# Minibinder substitutions against a Trifolium DUF6469 domain-containing protein

The target is a DUF6469 domain-containing protein from Trifolium.

Target sequence: MNLSSSTSRKKKKNTDDHTFIKTIFSWSLQEIFKENLYIEQVKSIDLYFESSEKYLKSFLYPLLDETRANLCSSMNNLSSSPYAEVVSVEKQTSESRDRRNHYVVKTNTWKNASSGYGKELYRTLFGDVFILADFKPETVEDLTRSGKMWSFVLSTGILGEEIKHNEFGTTFKVIASRDIDEMVPKSLFIIFLTNITPNRRIWNALHMDGHSKLIEKILRASDV

Starting binder sequence: GAKREKRKKQLRKMIKRIKKKIATFKEAHQALKDLFNKGMRAGISITDPDVQPVLEIMGELQDGVARNKSELAKAKRELAALQ

Predicted structure:
């Protein structure tokens, strides 16, 4: 029963984190490759701000555009990205609507792992975004071919790593950008694109009530 | 040839875009720094739970500047190698 809870609060219960991920997952390939996707919203940033909160929120569209550009850059280098063959994908059963499209992915050995970051070795992290596909894409054009299935997936938790003789595979939780149940029984590949945790944290912080509360405290202190 | 000139044009666009991202993050950082300073002048404690998120955002923005400066340097080096 949701009688009393729906009338008193109308807001915010950290929905901003969900909004960032939902926005990223809503982008089509054309949008990801569209330079200045949010140019009209960026151009409309008001130079005359009535409050610090409104000014701070004006940076959200540049943040989205940076995230888009990072994805675009990664997708232009698919053939050299860290990737693995998938051992299994298991759907997480849940009655909750916010737990749809949740899966556990177990990979075989990651390949191209030393070239993916300019670091010595790629390791799967919370906040990694991947392409999961029933083929191994070498270019973005490969993602547009008829009869091929793919989805973005986001790592939401590392469950384990298996390391043998300088090789490793990962078992981790993901959210998919769409229902991928039809992909589960297929032979799949997973390709690393980018980690969004730094931008996600900035997004959440710019949406948080924290700076609003600080503004409110300053205003109250100034009344004295 | 044509491939080289196309890459040079792409890199110039990329460099311009990265410079704009750096400027945007620096502006957001400055706005938060101004807010933080106003709070300190008002006598609000640096350990106040409403101050800490602002400090964390400032740190993330500085890290974003550093990342984009690194990417800018890489793009400039690649462009110079194609000149």

All structures and binding outcomes here are predictions from modelled complexes, not measurements.

## Side chains along the two binder helices

The first candidate carries A28F in helix 1, and predicted binding is unchanged. Ala28 rests against target Phe59, and the phenylalanine keeps that contact while also reaching target Ile202. There appears to be room for a ring here, but filling it brings no clear gain. The starting design remains the parent, the best design so far, on which the next substitution is made.

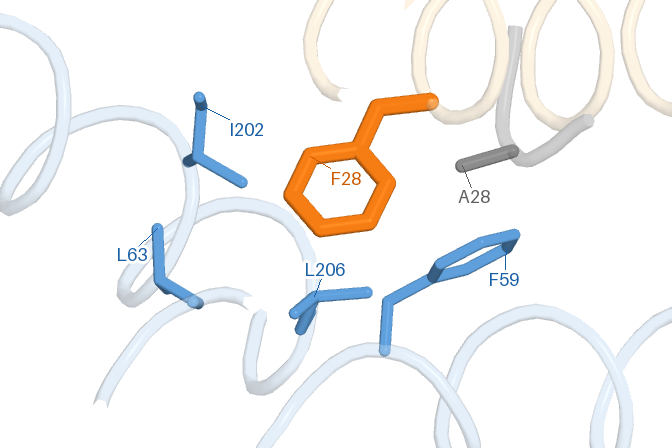
A28F beside target Phe59, Leu63, Ile202 and Leu206, with the old side chain in gray, the new one in orange and target residues in blue. In every panel, a dashed line is a polar contact in that particular model; some don't hold up in repeat predictions, and the text doesn't count them.

L61I, in helix 2, is disfavored by the calculation. Leu61 only grazes target Ile202, and the isoleucine variant cannot be placed reliably on the target. So faint a contact does not explain the result, though moving the side chain's branch closer to the backbone may disturb the binder's own packing. Leu61 stays.

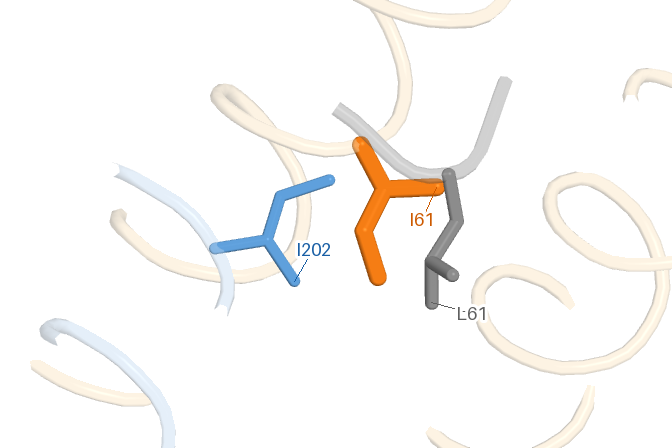
L61I next to target Ile202.

Back in helix 1, A28V is predicted to be damaging. Alanine sits against target Phe59, whereas valine yields no dependable model of the complex. Size alone is an unlikely cause, since phenylalanine is tolerated. Valine branches at its beta carbon, which suits helices poorly and may crowd a spot where the two proteins come close.

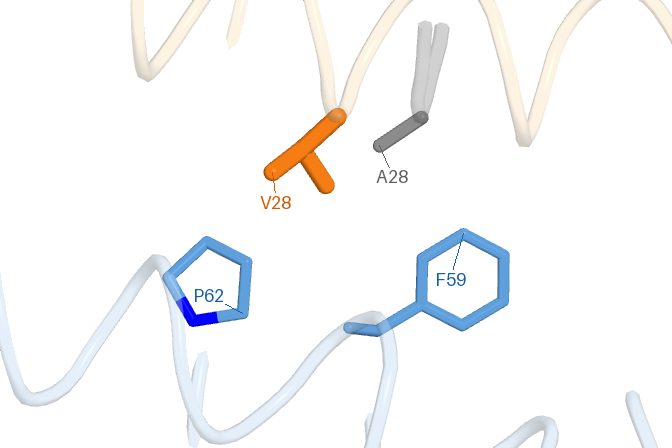
A28V with target Phe59 and Pro62.

With E60R in helix 2, predicted binding is reduced. Glu60 lies against target Arg201 and Ile202 and forms a salt bridge with the arginine. The variant's position on the target is uncertain, plausibly because reversing the charge turns an attractive pair into a repulsive one.

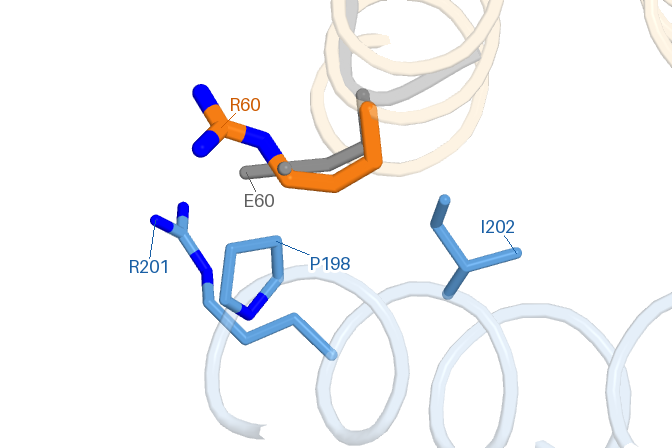
E60R near target Pro198, Arg201 and Ile202.

The helix 1 substitution L35K is computed to be unfavorable. Leu35 nestles among target His211, Leu214, Ile215 and Ile218, a largely hydrophobic patch, and with lysine no convincing complex emerges. The likely cost is burying a charged group where little can compensate for the water it loses.

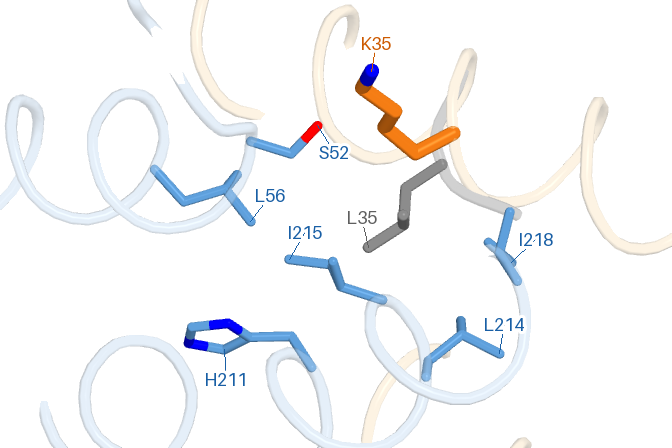
L35K among target His211, Leu214, Ile215 and Ile218.

The next candidate carries K38F, a turn further along helix 1, and the modelled interface deteriorates. Lys38 makes only glancing contact with target Ile218. A ring might seem a good partner for isoleucine, yet the variant has no well-defined binding mode. The contacts do not say why.

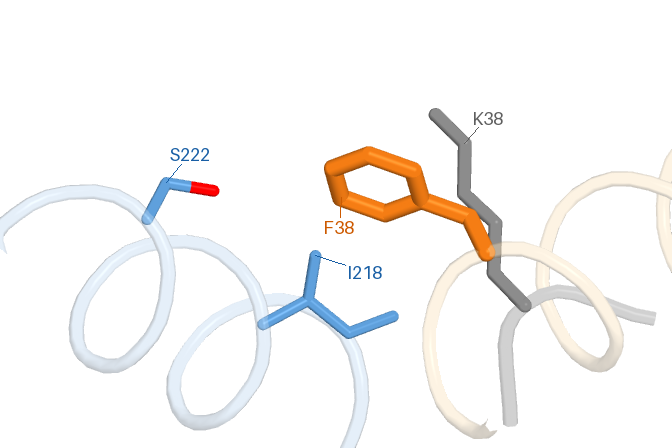
K38F beside target Ile218 and Ser222.

K21M, in helix 1, is predicted to be tolerated. Lys21 lies against target Glu66 without forming a salt bridge, and methionine keeps that contact while adding target Pro62. The positive charge therefore seems dispensable. With no clear advantage, the substitution is not carried forward.

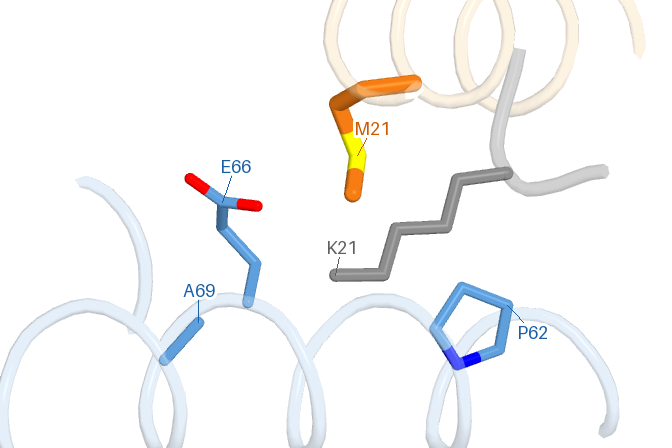
K21M with target Pro62, Glu66 and Ala69.

Predicted binding is reduced by D50S, near the start of helix 2. Asp50 contacts target Lys213 and Lys217 and makes a salt bridge with the latter. Serine is short and neutral, so it cannot supply that pairing, which may be why the candidate finds no reliable placement.

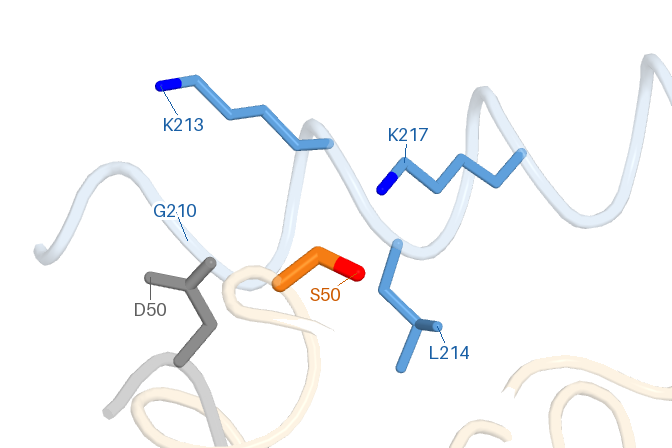
D50S near target Gly210, Lys213, Leu214 and Lys217.

N68D, further along helix 2, leaves predicted binding about the same. Asn68 just brushes target Glu66, and the aspartate has no persistent contact with the target. Elsewhere, binder Arg17 gains a hydrogen bond to target Asn70, without a net benefit. Position 68 looks peripheral, and the parent keeps its asparagine.

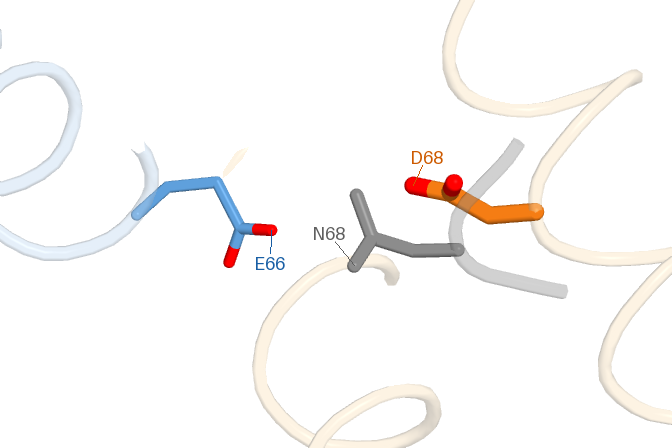
N68D next to target Glu66.

The calculation disfavors T24S in helix 1. Thr24 sits against target Phe59 and Pro62, while the serine variant gives no trustworthy arrangement of the two chains. Serine retains the hydroxyl but lacks the methyl group, suggesting that this small piece of nonpolar surface matters against the two target rings.

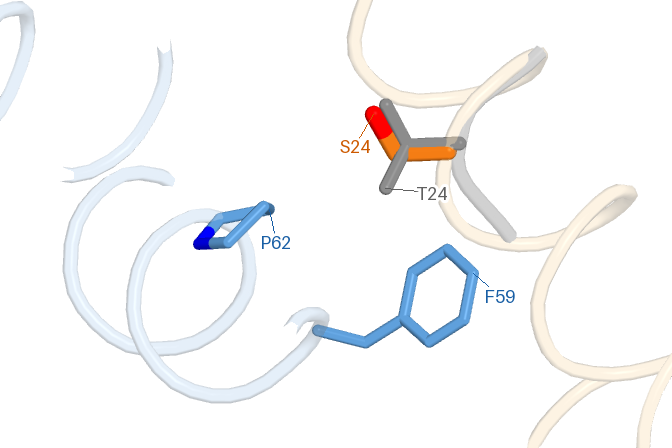
T24S with target Phe59 and Pro62.

L32N, also in helix 1, is computed to be neutral. Leu32 touches target Leu56, whereas asparagine hydrogen bonds to target Tyr55, and the binder shifts on the target. Binder Asp50 now meets target Leu214 and binder Ile57 meets target Leu206, while binder Glu27 leaves target Phe59. These gains and losses may roughly cancel. The starting design is still the parent.

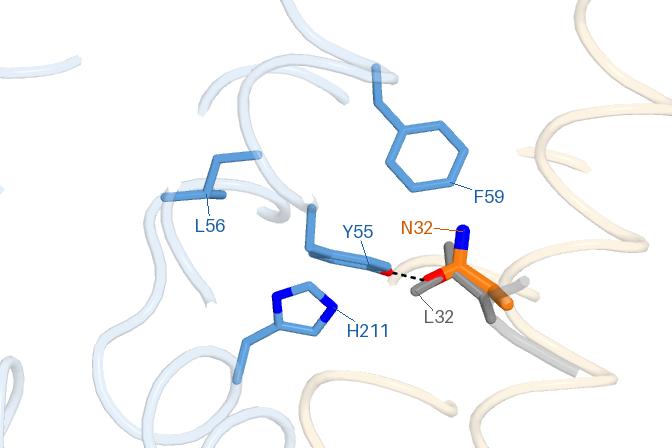
L32N among target Tyr55, Leu56, Phe59 and His211.

## Helix 1 opposite target Glu66 and Ala69

R17Q is predicted to be damaging. In the parent, Arg17 has only marginal contact with target Ala69, yet with glutamine the complex can no longer be modelled with confidence. That contact explains little. One possibility is that the positive charge helps at a distance, since this part of the target carries acidic residues such as Glu35, Asp65 and Glu66.

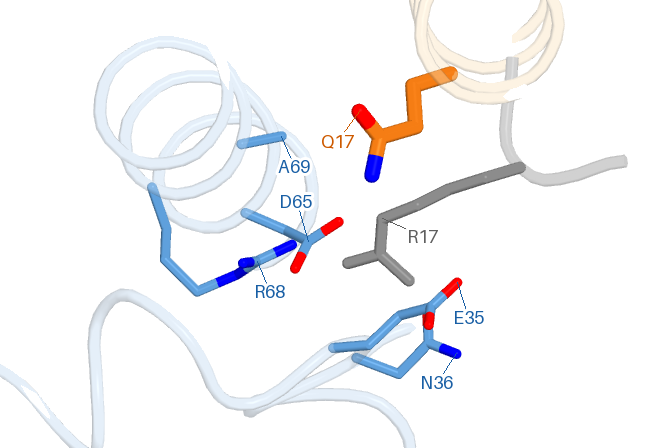
R17Q near target Glu35, Asp65, Arg68 and Ala69.

With K21F, the modelled interface improves greatly. Phenylalanine keeps the lysine's contact with target Glu66 and adds target Leu63. Polar contacts also appear nearby: binder Lys13 forms a salt bridge with target Glu35, and binder Arg17 forms one with target Glu66 along with a hydrogen bond to target Asn70.

Methionine also removes the charge at position 21 and makes no clear difference, so the benefit probably comes from the rigid ring reaching Leu63 and helping to seat this stretch of helix. The hydrogen bond to Asn70 is unlikely to suffice, as it also appears with N68D. The K21F candidate becomes the parent.

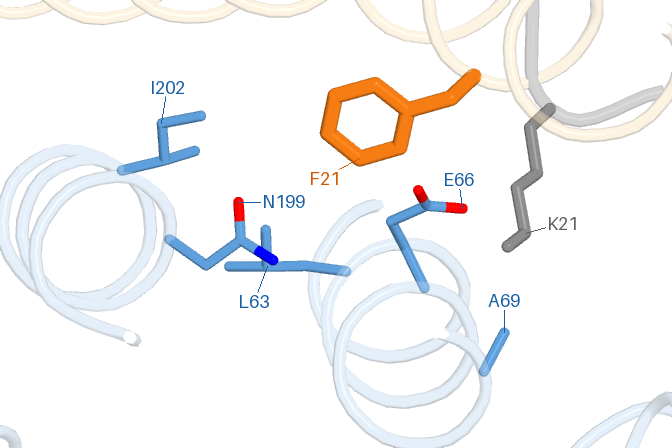
K21F with target Leu63, Glu66, Ala69 and Ile202.

## The start of helix 2

On the new parent, D50T is computed to be unfavorable. Here Asp50 lies against target Lys213 and Leu214 and pairs with target Lys217. Threonine preserves the first two contacts but loses the salt bridge.

Elsewhere, binder Phe21, Arg67 and Lys74 gain contacts with target Ile202, Arg201 and Glu120, respectively, while binder Thr24 and Glu60 lose their packing against target Pro62 and Arg201. Taken with the serine result, this suggests that a hydroxyl cannot stand in for the carboxylate.

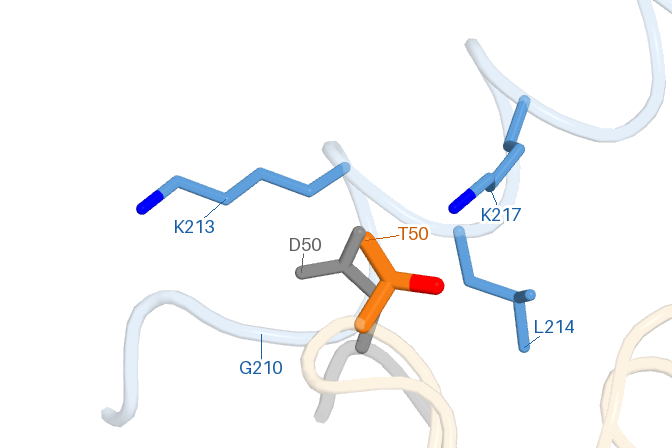
D50T beside target Lys213, Leu214 and Lys217.

The next candidate, D50E, is disfavored by the calculation. Glutamate keeps the salt bridge with target Lys217 and lies against that lysine as well as target Lys213 and Leu214. The only contact lost is the packing of binder Glu60 against target Arg201, so the local contacts offer no clear explanation. Charge alone appears insufficient, and the shorter reach of aspartate may position the helix better. Asp50 is retained.

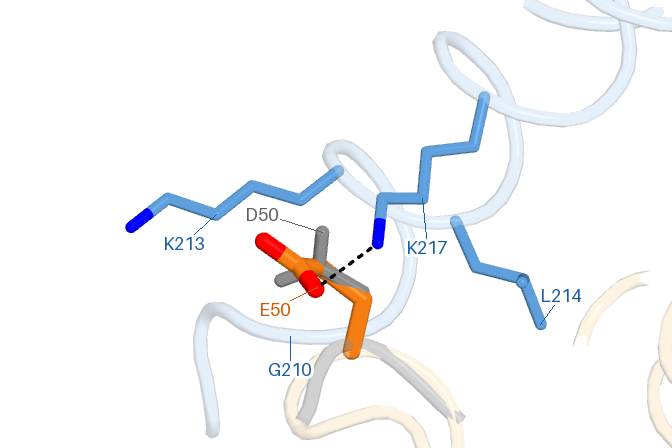
D50E with target Lys213, Leu214 and Lys217.

P53Q is predicted to be advantageous. Pro53 touches target Gly210. Glutamine keeps that contact, extends to target Met208 and hydrogen bonds to the backbone of target Asp209 and Gly210. Binder Asp50 also gains contact with Gly210, and binder Lys74 forms a salt bridge with target Glu120.

Glycine leaves the target backbone accessible, which plausibly suits an amide side chain able to make hydrogen bonds that proline's ring cannot. The parent now carries K21F and P53Q.

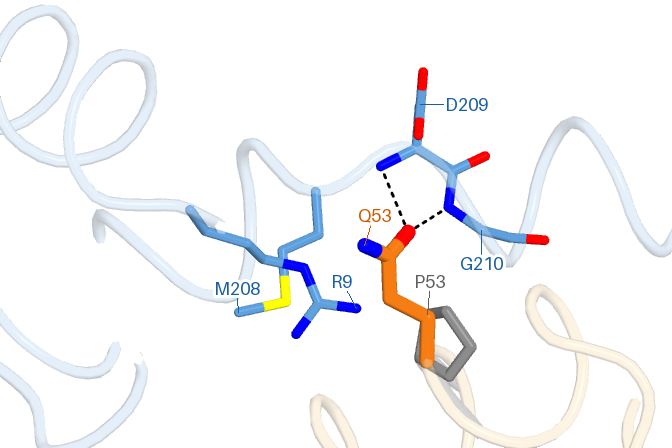
P53Q near target Met208, Asp209 and Gly210.

## The target surface around His211 and Pro198

Predicted binding is improved by L32Y in helix 1. In this parent, Leu32 contacts target Leu56 and His211. Tyrosine keeps both, reaches target Leu206 and hydrogen bonds to His211. The gain comes even though binder Phe25 loses contact with target Ile202 and binder Gln53 loses its hydrogen bond to the backbone of target Asp209.

Asparagine, tried on the starting design, trades nonpolar contact at this position for a hydrogen bond and breaks even. Tyrosine may do better because it offers both at once. L32Y is carried forward.

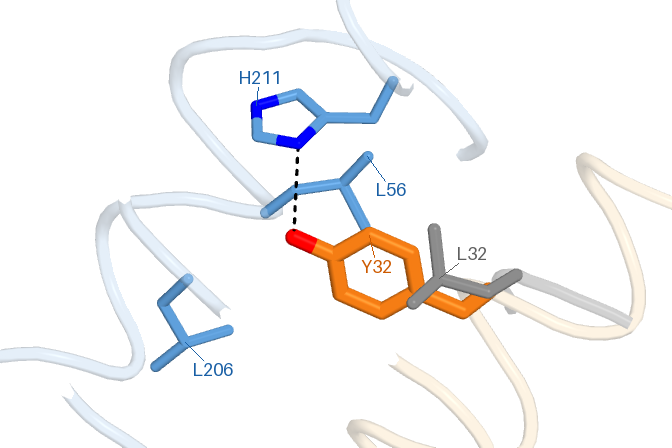
L32Y among target Leu56, Leu206 and His211.

R67Y, in helix 2, is favored by the calculation. Both arginine and tyrosine lie against target Pro198, and binder Phe25 regains its contact with target Ile202. Because position 67 keeps the same partner, the reason is uncertain. Aromatic rings often stack well on proline, and removing a positive charge near target Arg201 may also help. The substitution is kept.

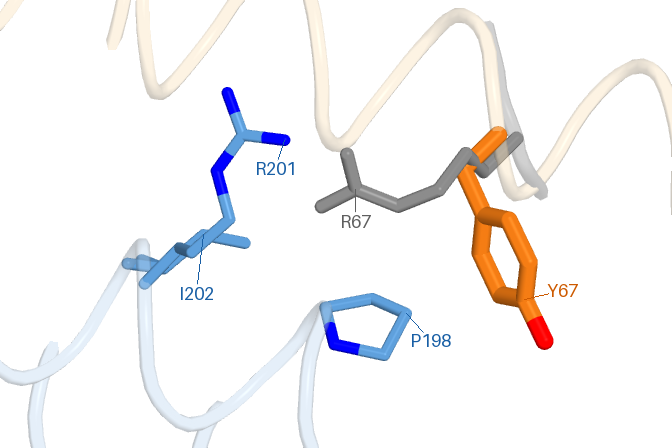
R67Y beside target Pro198, Arg201 and Ile202.

## The whole interface

The best design overall combines K21F, L32Y, P53Q and R67Y. Its predicted binding is far better than that of the starting design, and its interface is modelled with confidence.

Final binder sequence: GAKREKRKKQLRKMIKRIKKFIATFKEAHQAYKDLFNKGMRAGISITDPDVQQVLEIMGELQDGVAYNKSELAKAKRELAALQ

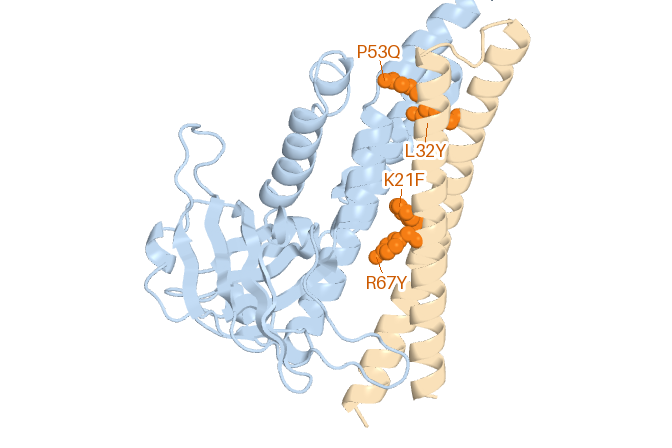
The final complex, with the target in pale blue, the binder in pale orange and the side chains that differ from the start as orange spheres.

The predictions favor a binder whose first helix presents a largely nonpolar face, with aromatic rings at particular positions. Phe21, against target Leu63 and Glu66, gives the largest computed gain. Binder Thr24, Phe25 and Ala28 cover the area around target Phe59. Tyr32 combines packing with a hydrogen bond to target His211, and Leu35 occupies the hydrophobic patch at target Leu214 and Ile215.

Along the second helix, they favor acidic side chains facing the target's basic ones: aspartate specifically at position 50 for target Lys217, and glutamate at 60 for target Arg201. They also favor glutamine at 53, reaching the backbone of target Gly210, and tyrosine at 67 against target Pro198. Further salt bridges in the final model join binder Arg17 to target Glu66 and, at positions not varied here, binder Asp48, Asp63, Lys74 and Glu78 to target Lys217, Arg201, Glu120 and Lys119, respectively.

The predictions argue against a positive charge at binder position 35 or 60, replacing Asp50 even with glutamate, trimming Thr24 to serine, and introducing beta branching at 28 or 61. They also disfavor R17Q and K38F, so a side chain with little visible contact is not necessarily free to change, and a ring is not welcome everywhere. What they favor is added packing or hydrogen bonding that leaves the hydrophobic contacts and the key charge pairs largely in place.